Engineer: The target is a glyoxalase family protein from Enterococcus: MNHIEIYVANLANTVQFYHWLLVCNLEFELDTHWVNGVTFRQGDCYLVFVEVAKEKQSMGYNRTHIGLNHLAFWATSRLKVDQIHDQLTIMNPTTLLYDQLYPFAGGQNQYAVYFEDPDRIKLEVVAV

The starting minibinder is: DDKEFDKLSKKVNRLLTRLKEKGLEEEYRKMEIILIKIPQMFYLPPEKRAELLEEIKEGIKEKEEILSQ

Backbone model:
Amino acid sequence: MNHIEIYVANLANTVQFYHWLLVCNLEFELDTHWVNGVTFRQGDCYLVFVEVAKEKQSMGYNRTHIGLNHLAFWATSRLKVDQIHDQLTIMNPTTLLYDQLYPFAGGQNQYAVYFEDPDRIKLEVVAV
Amino acid sequence: DDKEFDKLSKKVNRLLTRLKEKGLEEEYRKMEIILIKIPQMFYLPPEKRAELLEEIKEGIKEKEEILSQ
């Protein structure tokens, strides 16, 4: 995988959220940050987030429609998954998904936390 | 700058792991709150951004001292 580019409603919210998730927790680096976008990098793979004009935002994102259902990231350990879960309960517990099944919402062989980003894009952080 | 905050976030992460391993739950929680604050740097005015940077550095120093005991 070289990169994924995602359109978002509010770059400020996106940058703060993904810096927390990717840089503070998952060993990504902030690569570039310009007026309408941001890039986060881990090795040769990168994620691009671009803010779109307000008139293009009326339909929003819906993960149950044809398209992206969710993104999943590797955590380095089960402890890191627990750390992210704890941080979400402090920051914004309403973004947590399937929390009554935590940490096995994806099955007994997947130690994972599921949550939403600011645009309600579903995310998963998983360890073996 | 952004690179300094990235370096400090890595130090905070290592401390969180060490604090949890030693069962230091109160100190873990304090450092966790500092980690959550780091992304605010993108939208804080320069004076407040400098204050945040010092808060992170002082938190790191305090926890390193506790872990050295």

Analyst: All structures and outcomes here are computed predictions, with no experimental check behind them.

Engineer: Binder Pro39 rests against target Gln16 and Trp20, and binder Phe42 against target Val15, His19, Leu30 and His33. Assume P39V+F42H is introduced. Is binding predicted to drop?

Analyst: Yes, sharply, so the starting design remains the parent. The variant has no reliable modelled placement, leaving no contacts to interpret. A more polar histidine may suit that partly greasy patch poorly, but valine could also be responsible.

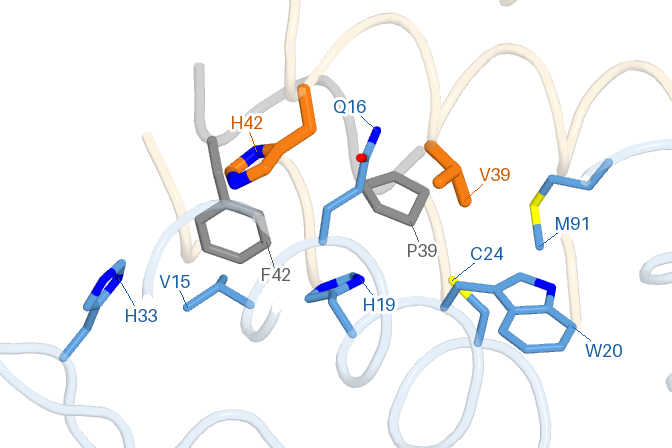
P39V+F42H near target Gln16, His19 and Trp20, with old side chains gray, new ones orange and target residues blue. Only one of the repeated predictions is pictured each time, with dashes for its possible hydrogen bonds; only those that persist from model to model count as bonds in the text.

Engineer: Does Q40N+F42S strengthen the hold on the target? It replaces the same binder ring, along with Gln40, which has no steady partner.

Analyst: No, predicted binding gets far weaker, and the parent stays. The binder's position becomes uncertain. Serine probably cannot cover the surface that phenylalanine does, though its effect isn't isolated.

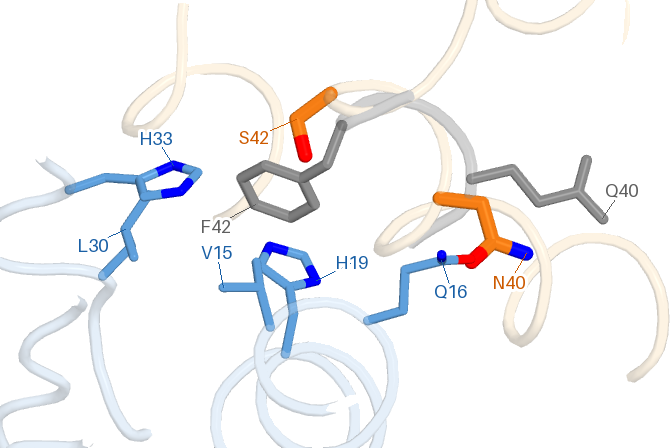
Q40N+F42S overlaid on the parent's pose, beside target Val15, Gln16, His19 and Leu30.

Engineer: Assess whether K10E+F42A damages binding. Binder Lys10 only grazes target Glu29, while binder Phe42 covers the patch around target Val15.

Analyst: It does; predicted binding suffers badly, with no dependable pose, and neither swap is kept. Glutamate might repel target Glu29, but every pair so far removes binder Phe42, which suggests that its large hydrophobic ring is an anchor.

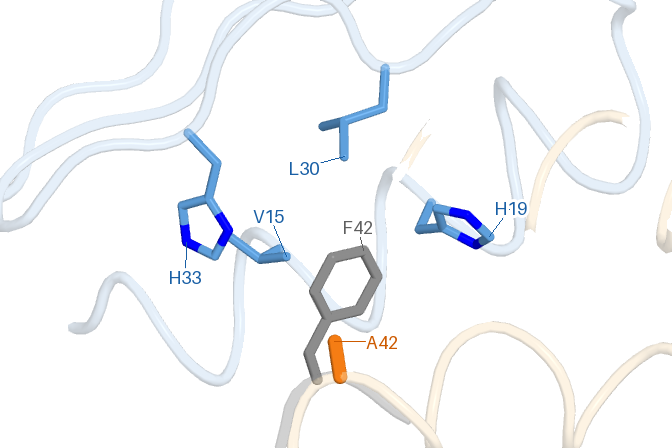
F42A superimposed on the parent's pose, with target Val15, His19, Leu30 and His33.

Engineer: Asn13, on the binder's first helix, hydrogen-bonds to target Lys80. Pro39, on its second, meets target Gln16 and Trp20. With N13D+P39G, is binding predicted to drop?

Analyst: No, it's predicted to rise, and this becomes the parent. Binder Asp13 forms a salt bridge with target Lys80, and the Gly39 backbone hydrogen-bonds to target His19, although binder Ser9 and Ile38 ease off target Cys24. Removing proline's ring may let the backbone approach more closely, but either swap could supply the gain.

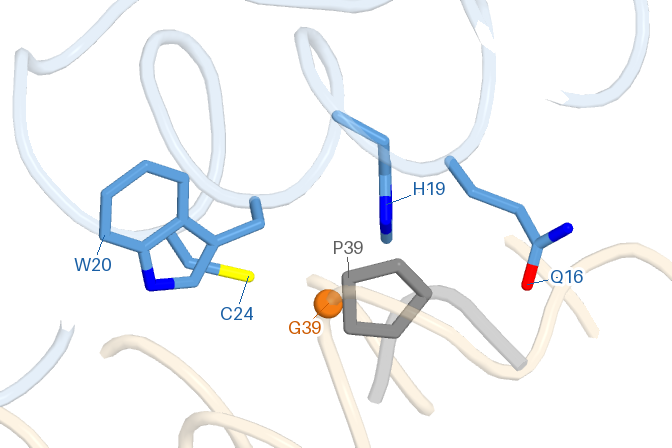
P39G beside target Gln16, His19, Trp20 and Cys24.

Engineer: Binder Glu32 lies against target Gln87 and Ile90, close to the similarly charged Asp86. Binder Leu35 touches target Cys24. Does E32S+L35Q strengthen binding?

Analyst: Yes, predicted binding is far stronger, making this the new parent. Ser32 only brushes the target, while Gln35 contacts target Cys24 and Gln87 and hydrogen-bonds to the Cys24 backbone. Target Asp86 gains a salt bridge from binder Lys20 and a hydrogen bond from binder Tyr28, and binder Thr17 bonds to target Gln83. Removing the repulsion plausibly frees Asp86 for better partners, though the two swaps can't be separated.

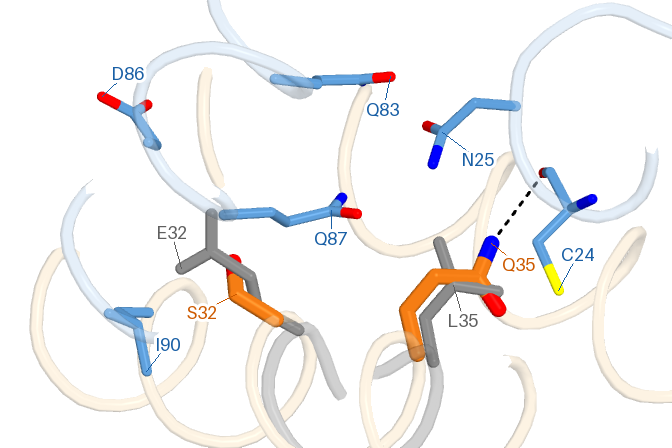
E32S+L35Q with target Cys24, Asp86, Gln87 and Ile90.

Engineer: Assess whether K20V+S32R harms binding. Besides its salt bridge, binder Lys20 leans on target Leu79; binder Ser32 skims target Gln87 and Ile90.

Analyst: It does; predicted binding falls steeply, so the parent stands. No trustworthy pose emerges. Valine cannot pair with target Asp86, and arginine may be too bulky for serine's place.

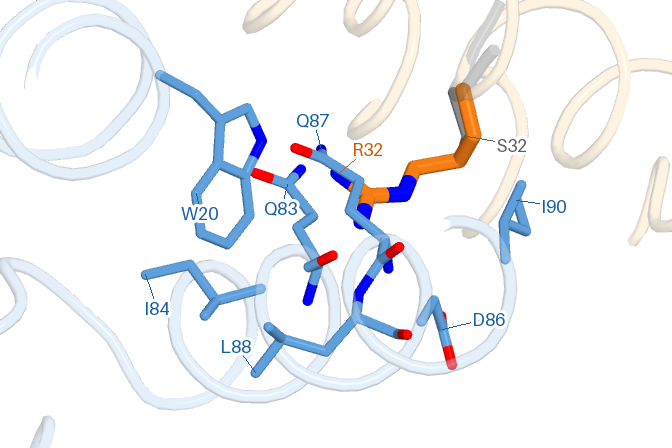
S32R laid onto the parent's pose, near target Asp86, Gln87 and Ile90.

Engineer: Binder Ile36 nestles against target Gln87, Ile90 and Met91, and in this parent binder Ile38 touches target Cys24. Suppose I36M+I38T goes in. Is binding predicted to drop?

Analyst: Yes, by a lot, and the pair is discarded. Met36 reaches target Trp20 but leaves Ile90, and Thr38 hardly meets the target. The bonds from binder Gly39 to target His19 and from binder Gln35 to the target backbone also go. The isoleucines' branched, nonpolar shapes may help seat this helix.

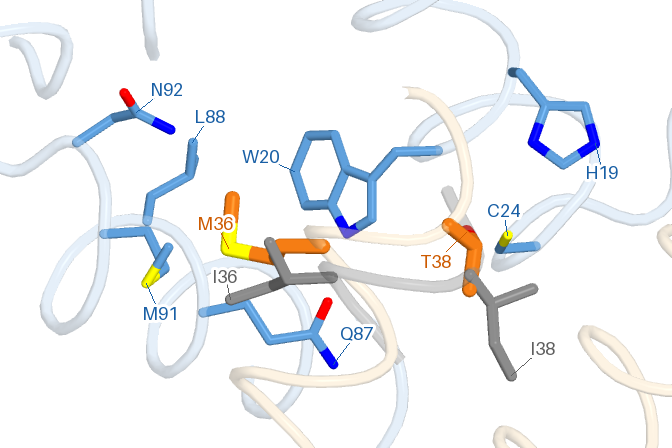
I36M+I38T among target Trp20, Cys24, Gln87 and Met91.

Engineer: Does S9G+T17I tighten the hold? Binder Ser9 just grazes target Cys24, while binder Thr17 touches target Leu79 and hydrogen-bonds to Gln83.

Analyst: No, modelled binding gets weaker, and the parent is unchanged. Ile17 keeps the Leu79 contact but lacks a hydroxyl for Gln83, and Gly9 has no steady contact. The lost bond may matter, as may glycine's tendency to loosen a helix.

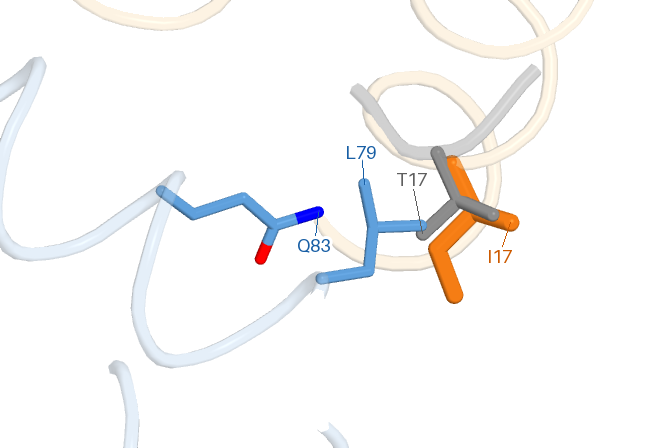
T17I beside target Leu79 and Gln83.

Engineer: Assess whether D13S+I36S damages binding. Binder Asp13 pairs with target Lys80, and binder Ile36 covers target Gln87, Ile90 and Met91.

Analyst: It does; predicted binding suffers greatly, so neither carries forward. Ser13 bonds to the backbone of target Cys24. Ser36 makes a backbone hydrogen bond to target Gln16 but retains only Met91 of its old partners, and binder Thr17 and Lys20 leave target Leu79. New polar contacts apparently don't replace the lost hydrophobic packing.

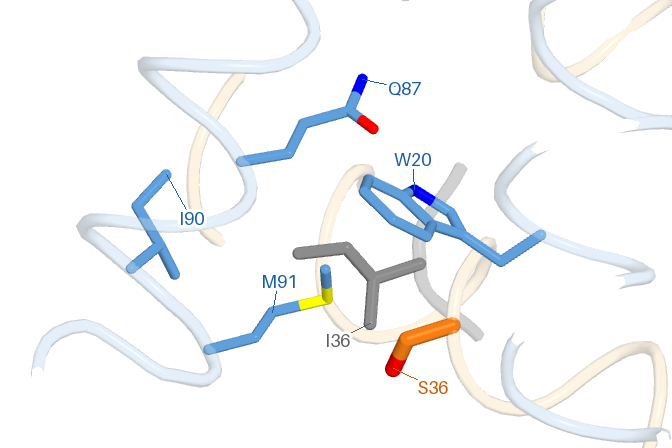
I36S with target Trp20, Gln87, Ile90 and Met91.

Engineer: Binder Gln35 bonds to the backbone of target Cys24 and touches Gln87; binder Gly39 bonds to target His19. Given Q35S+G39I, is binding expected to fall?

Analyst: Yes, heavily, and the parent is retained. Without a credible pose, the cause is conjecture: serine may be too short to reach, and isoleucine may crowd a close backbone approach. The earlier valine at binder position 39 fits that reading.

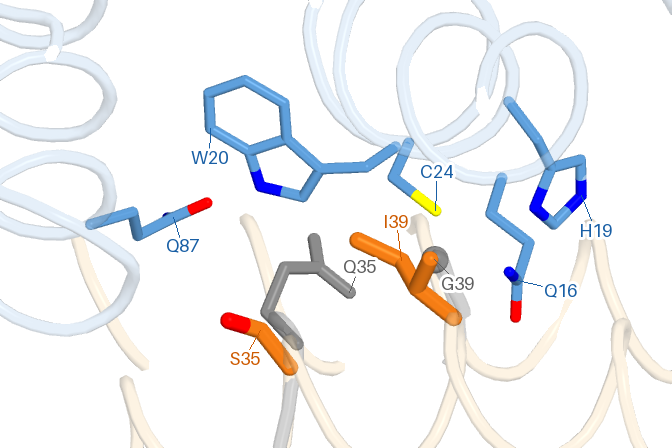
Q35S+G39I overlaid on the parent's pose, near target His19, Trp20, Cys24 and Gln87.

Engineer: Does D13S+Y43V strengthen binding? Binder Asp13 has its bridge to target Lys80, and binder Tyr43 spans target Ala12, Val15, Gln16 and His33, hydrogen-bonding to that histidine.

Analyst: No, predicted binding stays roughly where it was, so the parent stays too. Ser13 hydrogen-bonds to target Lys80 and, through its backbone, Gln83. Val43 touches only target Gln16, and binder Met41 gains target His19. Neither the salt bridge nor the tyrosine seems essential, which points toward I36S in the earlier D13S pair.

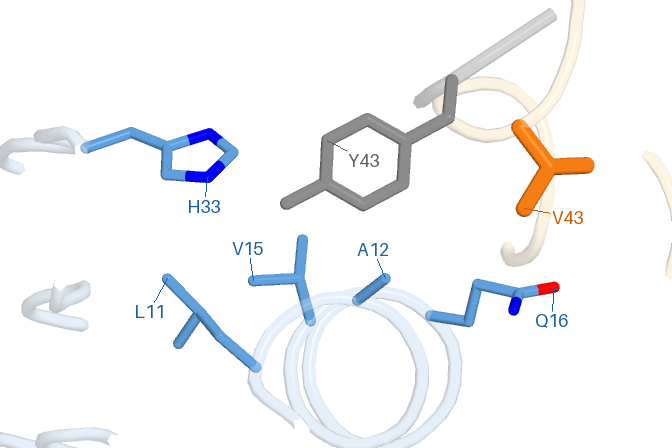
Y43V beside target Ala12, Val15, Gln16 and His33.

Engineer: Binder Asp6 scarcely reaches target His19 and Val23, and binder Leu16 is similarly loose against target Gln83 and Gln87. Assess whether D6N+L16Y hurts binding.

Analyst: It does; computed binding is much weaker, and the pair is dropped. Asn6 remains peripheral. Tyr16 lies on target Gln83 and bonds to Asp86, while binder Lys20 switches to target Asp82 and binder Thr17 loses its hydrogen bond. The tyrosine may be displacing better partners.

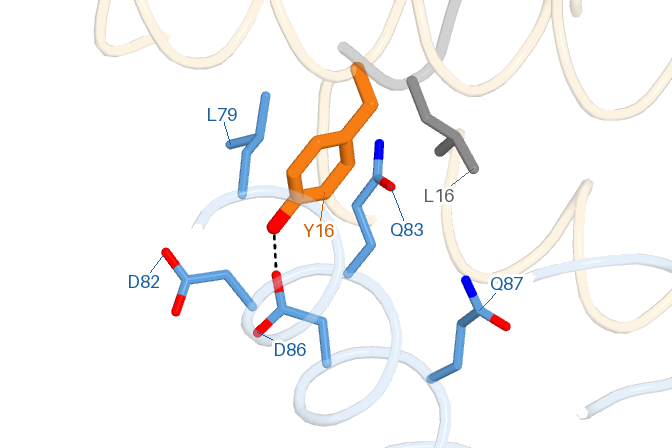
L16Y among target Leu79, Asp82, Gln83 and Asp86.

Engineer: Assume D13N+Y43L is introduced, again replacing the binder's bridge to target Lys80 and its ring near target His33. Is binding predicted to drop?

Analyst: No, it's predicted to rise, and this becomes the parent. The restored Asn13 hydrogen-bonds to both target Lys80 and the Cys24 backbone, as suits an amide that can accept and donate. Leu43 rests on target Gln16, binder Gln40 now bonds to that glutamine, and binder Met41 meets target His19. Leucine also favors helices more than valine does, but neither swap earns sole credit.

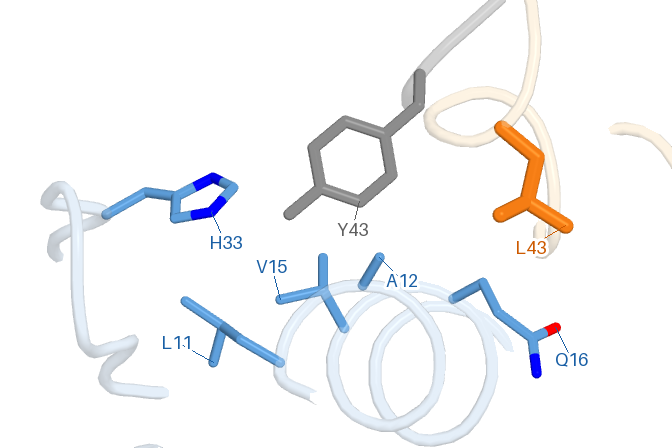
Y43L with target Ala12, Val15, Gln16 and His33.

Engineer: Does N13Y+Q40H improve the grip? It replaces those binder amides bonded to target Cys24, Lys80 and Gln16.

Analyst: No, predicted binding gets far weaker, and the parent holds. Tyr13 contacts target Asn25, Glu27 and Lys80, bonding to Glu27, while His40 lies against target Gln16 and Met91. The rings find contacts, but these probably don't compensate for the amides' hydrogen bonds.

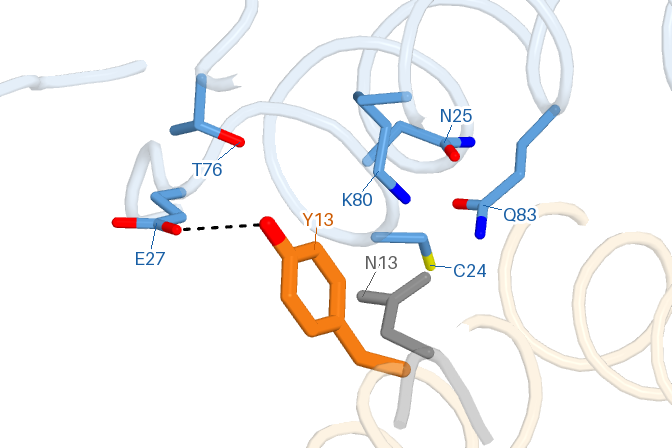
N13Y near target Cys24, Asn25, Glu27 and Lys80.

Engineer: Assess whether Q35N+I36T damages binding. Binder Gln35 now sits against target Cys24 and Gln87, and binder Ile36 against target Gln87, Ile90 and Met91.

Analyst: It does; predicted binding suffers severely, so both are set aside. Asn35 bonds to target Gln87 but loses Cys24, and Thr36 loses target Ile90. Both may be too short. Every replacement of binder Ile36 so far gives up Ile90, though always alongside another swap.

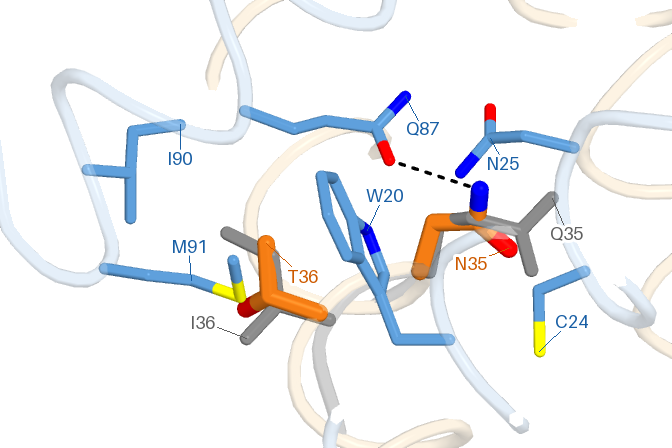
Q35N+I36T with target Cys24, Gln87, Ile90 and Met91.

Engineer: Binder Ser32 lightly touches target Gln87 and Ile90, and binder Gln40 bonds to target Gln16. With S32L+Q40L, is binding predicted to fall?

Analyst: Yes, it's predicted to fall, and the parent remains. Leu32 presses against target Asp86, Gln87 and Ile90, while binder Tyr28 loses its packing on Asp86. Leu40 touches target Gln16 without a hydrogen bond. Covering polar groups with greasy side chains may be the cost.

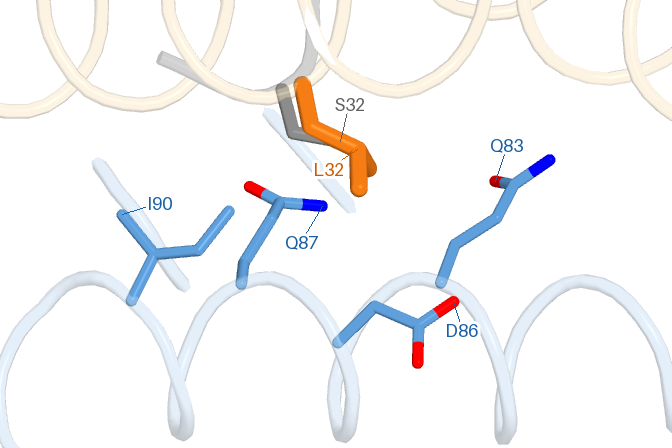
S32L beside target Gln83, Asp86, Gln87 and Ile90.

Engineer: Does Y28F+I33L strengthen binding? Binder Tyr28 lies on target Gln83 and Asp86, bonding to the latter, and binder Ile33 contacts target Ile90.

Analyst: No, modelled binding gets much weaker, and neither is adopted. Phe28 keeps the ring's contacts but has no hydroxyl for Asp86, and Leu33 hardly reaches Ile90. Binder Gln40 also loses its hydrogen bond. These conservative swaps seem to disturb a precise fit, though their shares are unknown.

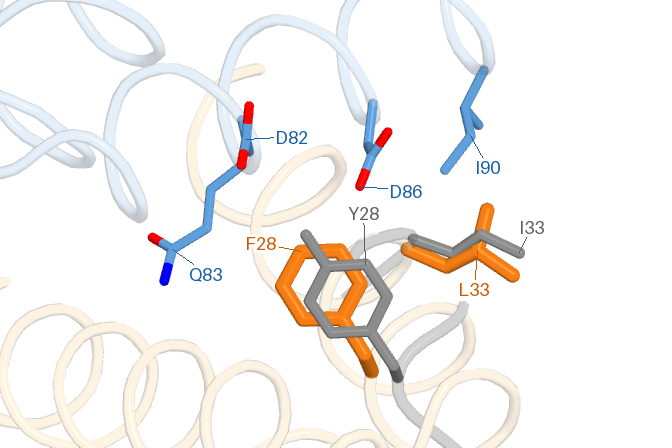
Y28F+I33L near target Gln83, Asp86 and Ile90.

Engineer: Binder Gln35 contacts target Cys24 and Gln87, and binder Met41 contacts target His19. Assess whether Q35M+M41Y harms binding.

Analyst: It does; predicted binding declines, and the parent stays. Both new residues keep the same partners, so their own contacts don't explain it. The effect may be indirect, since binder Ile38 leaves target Cys24 and binder Gln40 loses its bond to target Gln16.

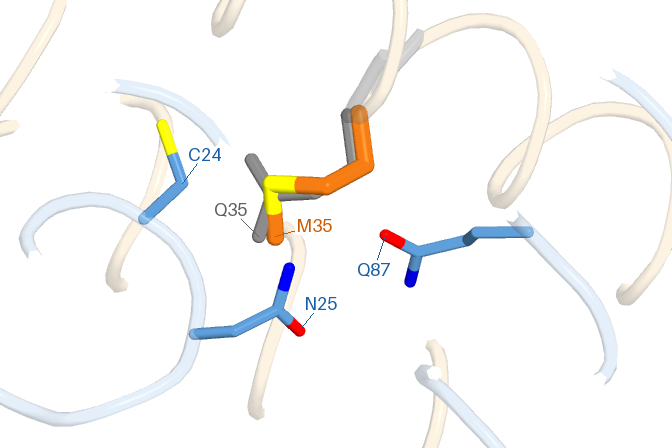
Q35M with target Cys24, Asn25 and Gln87.

Engineer: Which design comes out best overall?

Analyst: The parent from the D13N+Y43L round, which has a confidently modelled interface and far better predicted binding than the start. With binder Asn13 restored, its net swaps are E32S+L35Q+P39G+Y43L.

Its sequence is: DDKEFDKLSKKVNRLLTRLKEKGLEEEYRKMSIIQIKIGQMFLLPPEKRAELLEEIKEGIKEKEEILSQ

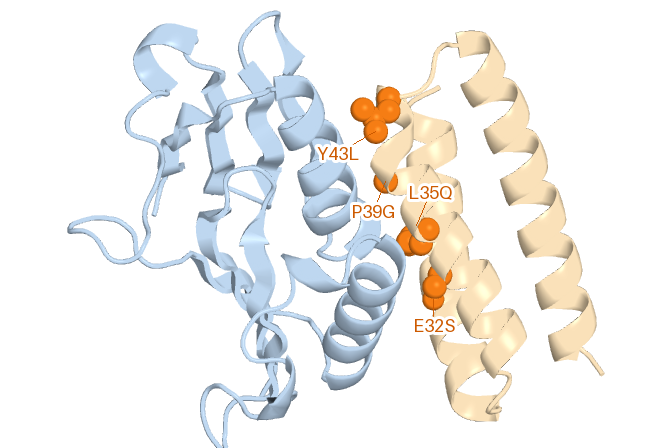
The whole final complex, with the target pale blue, the binder pale orange and side chains that differ from the start as orange spheres.

Engineer: What does this target want from a binder?

Analyst: The predictions favor two hydrophobic anchors on the binder's second helix: Phe42 against target Val15, His19 and Leu30, and Ile36, supported by Ile33, around target Ile90 and Met91. Between them, they favor tiny Gly39 beside target His19, flanked by Gln35 and Ile38 at target Cys24 and Gln40 at target Gln16. Leucine suffices at binder position 43.

They also favor matched polar partners: binder Asn13 for target Lys80 and Cys24, binder Thr17 for target Gln83, and binder Lys20 and Tyr28 for target Asp86, with a small, neutral residue at binder position 32.

On the binder, they argue against charge or bulk at 32, branched side chains at 39, large rings at 13 or 16, and shrinking either anchor. Because the swaps come in pairs, each single-position preference remains an inference.